# Fitting a nanobody to a RelE/ParE toxin

How do you grip a surface that combines an exposed strand edge, a greasy helix face and scattered charges? Each calls for different chemistry, and polar groups pulled away from water need new partners. That is the problem posed by this type II toxin-antitoxin system RelE/ParE family toxin from Hyphomicrobiales.

The target sequence: MNIRFSNAARRGLKAMPAKDQAAMVAKLIRYTDNGEGDVVKLTDQPGYRLRHGNSRAVFELIDGIYVIKVAHRREVYR

The starting nanobody: QVQLVESGGGSVQAGGSLRLSCAASGTLDSNYIVGWFRQAPGKEREGVAALFLANGATYYADSVKGRFTVSLDNAKNTVYLQMNSLKPEDTALYYCAALRIRDTDDEIIITYGYWGQGTQVTVSA

Computed backbone of the complex, before any changes:
């Protein structure tokens, strides 16, 4: 099982402090392993959202996890 | 290729400490994340700690934060999980895994790579 980040998601992740980058990645790993995490299904578009603090990862379940976007909660709606 | 062997499990009374080892047969370079996972009987496996070898960043699940510490001994090519203030609910089979990160200018890919066989930890009340 793989976790892939789009170019946009990579840029969003790298914009976070290193500790938050590690936490977001570790939470995605936990979710792929056993479905554990603060994850909700999106209602107005395909995919899911995982929360870490004020940051969000939007992803789809396509041959593992494909992370579309990582952003602050105020910016994730863009 | 990297192969992993866990050791250091055993029985201890509540409040005690144990140190688990995850010895790697190949080099664990900066392209790896080493994760510690545990599975109690009748429960799903859960990730409890991670060490990012690129920069030394760590992650701990809330259930173990403040009690468990992950570290690396480069000379021995071994990752440790120091477990303090152990509780009966920490009883589980503990695994380490090495996940490979490919981080390019265009994308990040994390591939599940190598798993150990597990080492049993039993904490008596």
């Amino acid at each position: 099982m793989n976790i892939r980040f789009s170019n946009a998601a990579r840029r969003g992740l790298k914009a976070m402090p290193a500790k938050d980058q590690a936490a977001m990645v570790a939470k995605l790993i936990r979710y792929t392993d056993n479905g554990e995490g603060d994850v909700v299904k999106l209602t107005d578009q395909p995919g899911y959202r995982l929360r870490h603090g004020n940051s969000r990862a939007v992803f789809e379940l396509i041959d593992g996890i494909y992370v579309i976007k990582v952003a602050h909660r105020r910016e994730v709606y863009r | 290729q990297v192969q992993l062997v866990e050791s250091g499990g055993g029985s201890v009374q509540a409040g005690g400490s144990l140190r688990l080892s995850c010895a790697a047969s190949g080099t664990l370079d900066s392209n790896y994340i080493v994760g510690w996972f545990r599975q109690a009987p009748g429960k799903e496996r859960e990730g409890v700690a991670a060490l990012f070898l690129a920069n030394g960043a760590t992650y701990y699940a809330d259930s173990v934060k403040g009690r468990f510490t992950v570290s690396l001994d480069n000379a021995k090519n071994t990752v440790y999980l120091q477990m303090n203030s152990l509780k009966p609910e920490d009883t589980a089979l503990y695994y380490c895994a090495a996940l490979r990160i490919r981080d390019t200018d265009d994308e990040i890919i994390i591939t599940y790579g190598y798993w150990g066989q597990g080492t049993q930890v039993t904490v008596s009340a």

The binder's CDR3 loop runs along target residues I3 to R10, while CDR2 and the framework meet the helix carrying target A22 to D33. All structures and binding effects here are computed, not measured in a laboratory. Each mutant is compared with the parent sequence, the best design so far, and only improvements carry forward.

## CDR3 and its neighbours

Q: Binder T111 only grazes target M1 and N2. Would T111→V be a gain or a loss for binding?

A: A large predicted loss, with no reliable binding pose. Valine swaps a hydroxyl for a methyl, but such light contacts do not explain the damage.

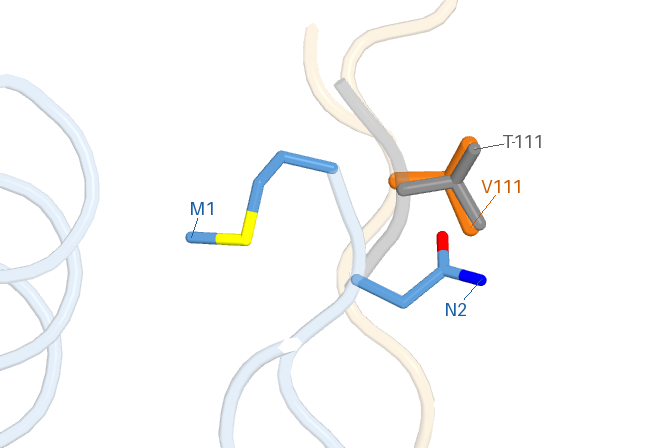
T111→V near target M1 and N2, with the old side chain gray, the new one orange and target residues blue. Dashes in these pictures mark polar contacts in a single prediction; the discussion ignores those that don't recur across predictions.

Q: Binder I33 brushes target V25 and I29, and binder D105 makes a backbone hydrogen bond with target R10. Should we expect I33→M with D105→I to change binding?

A: Yes, much for the worse in the prediction, and the complex becomes uncertain. Altered packing or the lost loop charge could be responsible.

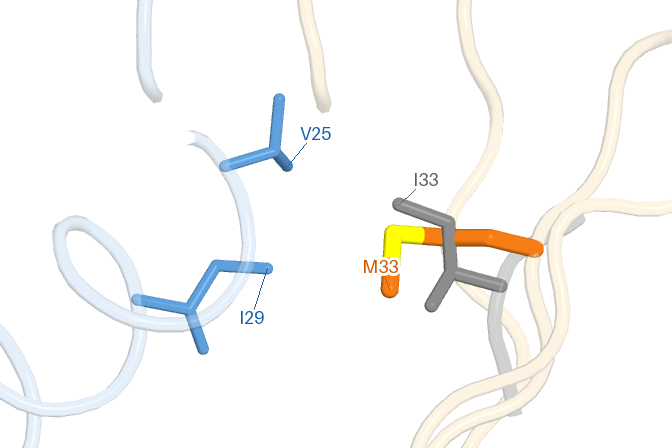
I33→M beside target V25 and I29.

Q: Binder D106 pairs backbones with target N7. Binder Y112 rests on target M1 and hydrogen-bonds to T32 and the I29 backbone. Is D106→T with Y112→Q a help or a hindrance?

A: A predicted help, and both mutations carry forward. The new residues make only light contact, and salt bridges to target R4 and R10 disappear, but binder I110 and T111 now pack against target I29 and N2, respectively. The loop may sit better, though neither mutation can take sole credit.

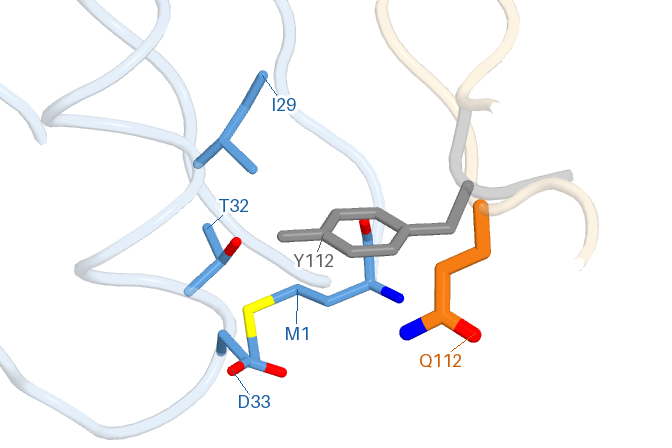
Y112→Q among target M1, I29, T32 and D33.

Q: Binder I110 pairs backbones with target I3 and leans on I29. Does I110→T enhance affinity over the parent sequence?

A: No, predicted affinity drops sharply, and no dependable pose emerges. Threonine is probably too small and polar for this hydrophobic spot.

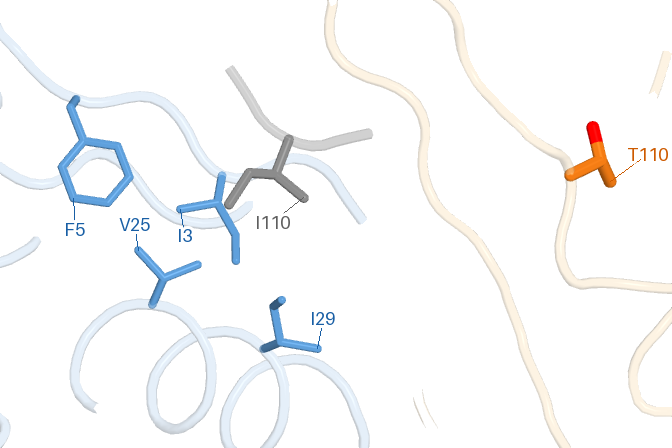
I110→T overlaid on the parent pose, with target I3, F5, V25 and I29.

Q: Binder F52 covers target A22 and V25, while binder I110 holds target I3 and I29. Should F52→W with I110→P go into affinity maturation?

A: No; the pair is predicted to undermine binding severely, leaving the placement unresolved. Proline lacks the backbone NH used in strand pairing, a plausible cause, although tryptophan's bulk may also matter.

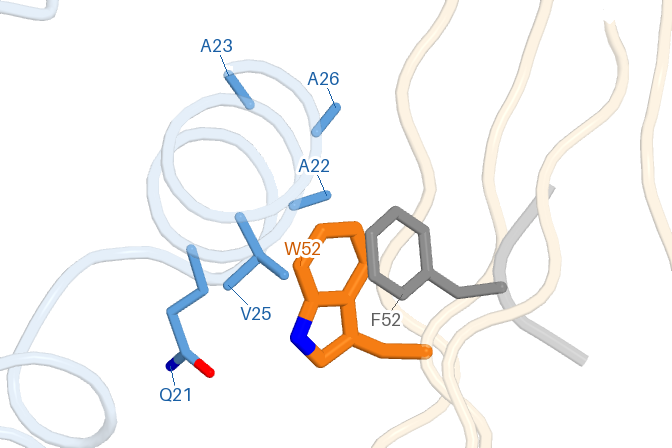
F52→W beside target A22, V25 and A26.

Q: Binder E107 now only skims target R10. Would E107→K be a gain or a loss?

A: A heavy computed loss, without a trustworthy pose. Lysine may be repelled by target R10 and by R4, the glutamate's salt-bridge partner in the starting design.

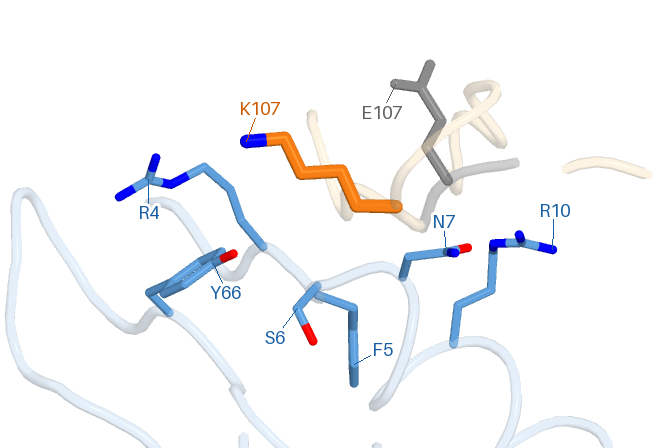
E107→K near target R4, N7 and R10.

Q: Binder T111 now sits against target N2. Should T111→G leave binding intact, or change it?

A: Leave it about intact, by prediction, so the parent sequence stays. Glycine just grazes target M1. The threonine side chain seems dispensable here, which leaves valine's effect in the earlier parent unexplained.

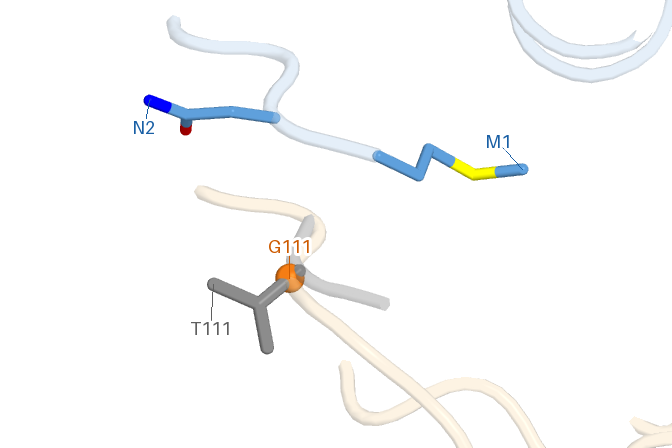
T111→G beside target M1 and N2.

## CDR2 and the middle of CDR3

Q: Binder F52 lies against target A22 and V25, and binder A57 scarcely reaches A22. What is the verdict on F52→Y with A57→V?

A: A major predicted hindrance. Tyrosine keeps the old packing and valine meets target A18, K19 and A22, but binder F37 leaves target D33 and binder Y59 loses its hydrogen bond to target R30. Extra local contact may come at the cost of fit farther along the helix.

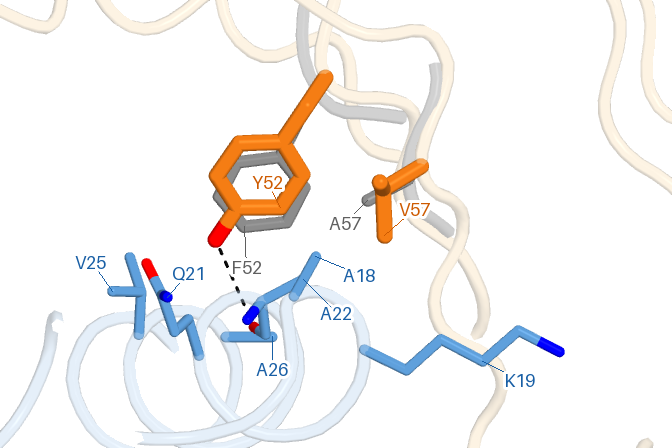
F52→Y and A57→V with target A18, K19, A22 and V25.

Q: Binder I108 pairs backbones with target F5 and nestles against F5 and R10. Does I108→E enhance affinity?

A: No, modelled affinity is greatly diminished, with no settled pose. Despite the nearby arginine, placing a carboxylate against a phenyl ring probably costs too much.

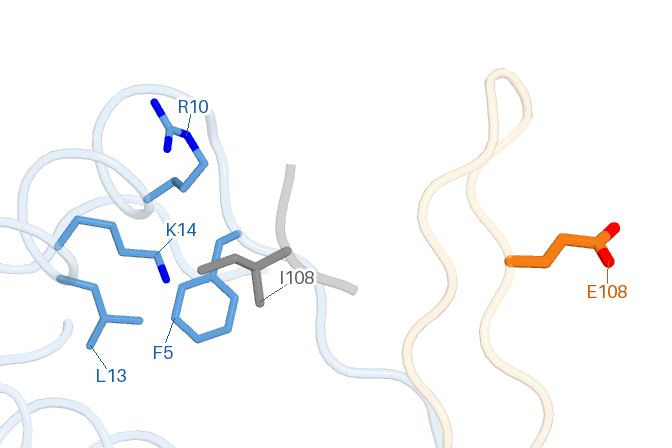
I108→E overlaid on the parent pose, with target F5, R10, L13 and K14.

Q: Binder A57 lightly touches target A22, and binder D103 forms a salt bridge with target K14. Should we take A57→I with D103→N forward?

A: No; predicted binding is far weaker and the arrangement uncertain. Asparagine removes the bridge's negative charge and isoleucine may crowd the helix, but their effects cannot be separated.

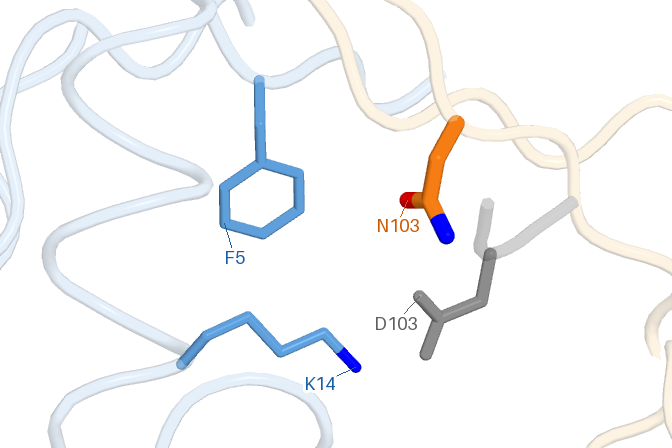
D103→N overlaid on the parent pose, with target F5 and K14.

Q: Binder I33 skims target V25 and I29. Binder Y59 spans target A23, A26, K27 and R30, hydrogen-bonding to R30. Would I33→T with Y59→V be a gain or a loss?

A: A steep predicted loss, with no convincing complex. Both side chains shrink, and valine cannot replace the hydrogen bond, which may loosen the hold on the helix.

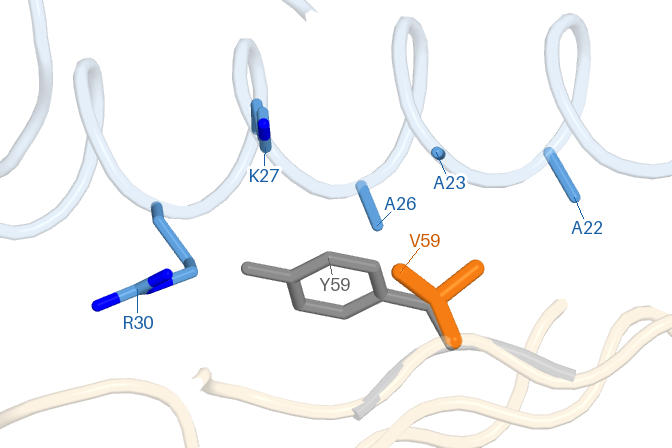
Y59→V overlaid on the parent pose, with target A23, A26, K27 and R30.

Q: Should we expect Y59→M alone, replacing that same partner of target A23, A26, K27 and R30, to change binding?

A: Yes, the prediction is far worse. Methionine retains only target A23 and A26, while binder F37 and I110 lose their packing on target D33 and I29. A polar partner for target R30 seems to matter.

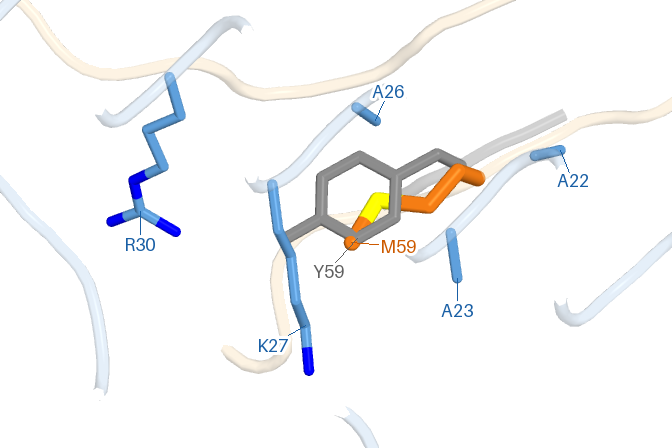
Y59→M beside target A23, A26, K27 and R30.

## The helix face and CDR3

Q: Binder L99 rests against target I29. Is L99→Y a help, a hindrance or neither?

A: A computed help, and it joins the parent sequence. Tyrosine keeps target I29 and hydrogen-bonds to D33, apparently suiting a boundary between greasy and charged surface. Binder W115 also gains packing on target D33, and binder Q112 a backbone hydrogen bond with target N2.

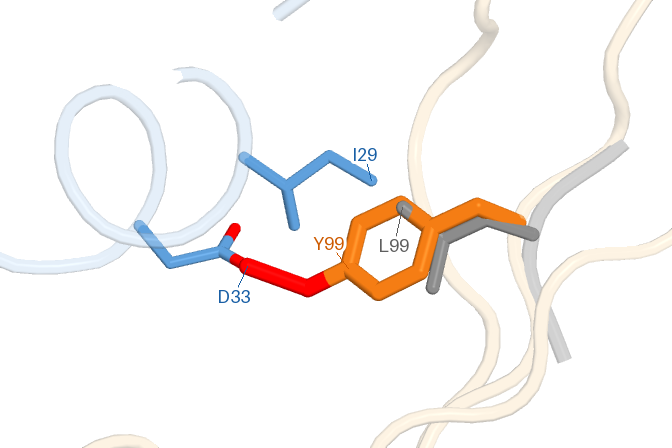
L99→Y beside target I29 and D33.

Q: Binder Y99 engages target I29 and D33, and binder I108 engages target F5 and R10. Does Y99→L with I108→L enhance affinity?

A: No, predicted affinity is diminished. Binder L108 keeps isoleucine's contacts, while those gained with tyrosine vanish. The reversion is the likelier cause, though I108→L is not tested alone.

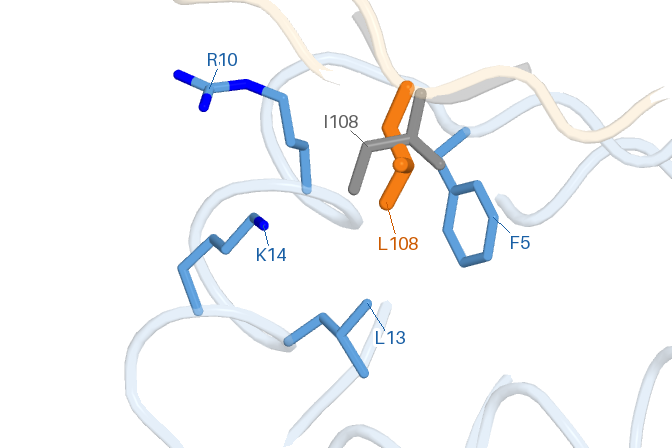
I108→L among target F5, R10, L13 and K14.

Q: Binder Y99 contacts target I29 and D33, while binder T106 brushes target N7 and R10. Should Y99→E with T106→I be adopted?

A: No; computed binding suffers badly, and no clear pose results. Glutamate may repel target D33, with isoleucine's contribution unknown.

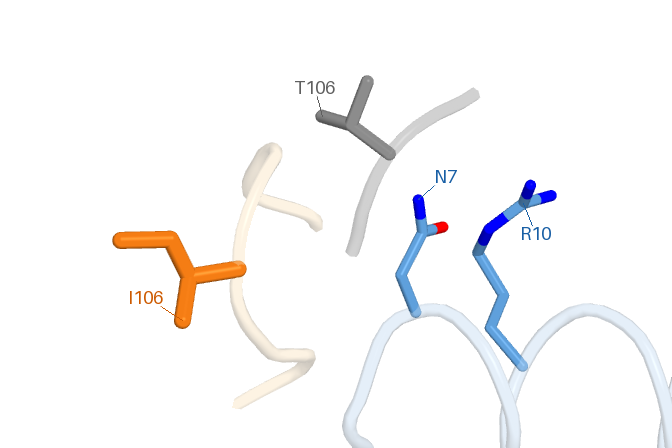
T106→I overlaid on the parent pose, with target N7 and R10.

Q: Binder A57 grazes target A22. Binder Y59 lies along target A23, A26 and K27 and hydrogen-bonds to R30. Would A57→V with Y59→D be a gain or a loss?

A: A predicted gain, and both are kept. Valine packs against target A18 and A22, while aspartate retains A23 and A26 and forms a salt bridge with R30. Charge pairing may compensate for the lost ring. Valine also appears in the unfavorable F52→Y mutant, so its own value is unresolved.

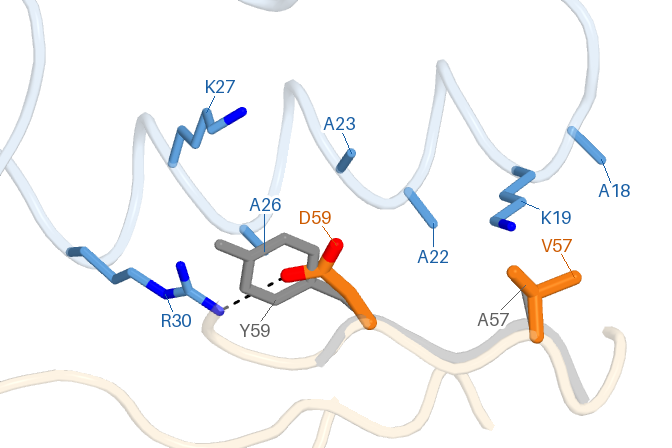
Y59→D and A57→V with target A18, A22, A23, A26 and R30.

## What this surface wants

The best design carries A57→V, Y59→D, L99→Y, D106→T and Y112→Q. It is predicted to bind far better than the start, with a confidently modelled interface.

Its sequence: QVQLVESGGGSVQAGGSLRLSCAASGTLDSNYIVGWFRQAPGKEREGVAALFLANGVTDYADSVKGRFTVSLDNAKNTVYLQMNSLKPEDTALYYCAAYRIRDTDTEIIITQGYWGQGTQVTVSA

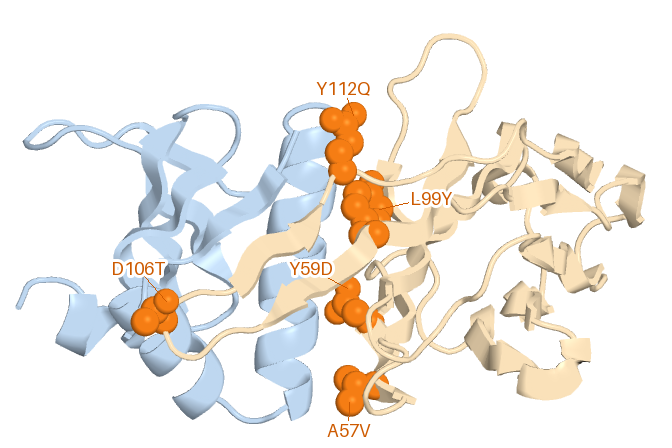
The final complex, with the target pale blue, the binder pale orange and side chains that differ from the start as orange spheres.

The predictions favor a CDR3 that pairs backbones with target I3, F5 and N7, anchored by hydrophobic side chains at binder positions 108 and 110. Acidic binder residues D103 and E107 complement target K14 and R4.

Along the helix, they favor binder F52 over target A22 and V25, and compact V57 together with D59, a polar partner for target R30. Tyrosine suits binder position 99 beside target I29, although its hydrogen bond to D33 is absent from the final model. The binder's framework residues F37, R45 and W115 surround that aspartate.

The predictions argue against polar replacements for the two isoleucine anchors, positive charge at binder 107, valine at 111, and leaving target R30 without a polar partner. Proline at binder 110 and glutamate at 99 also look risky, though each is tested only alongside another mutation.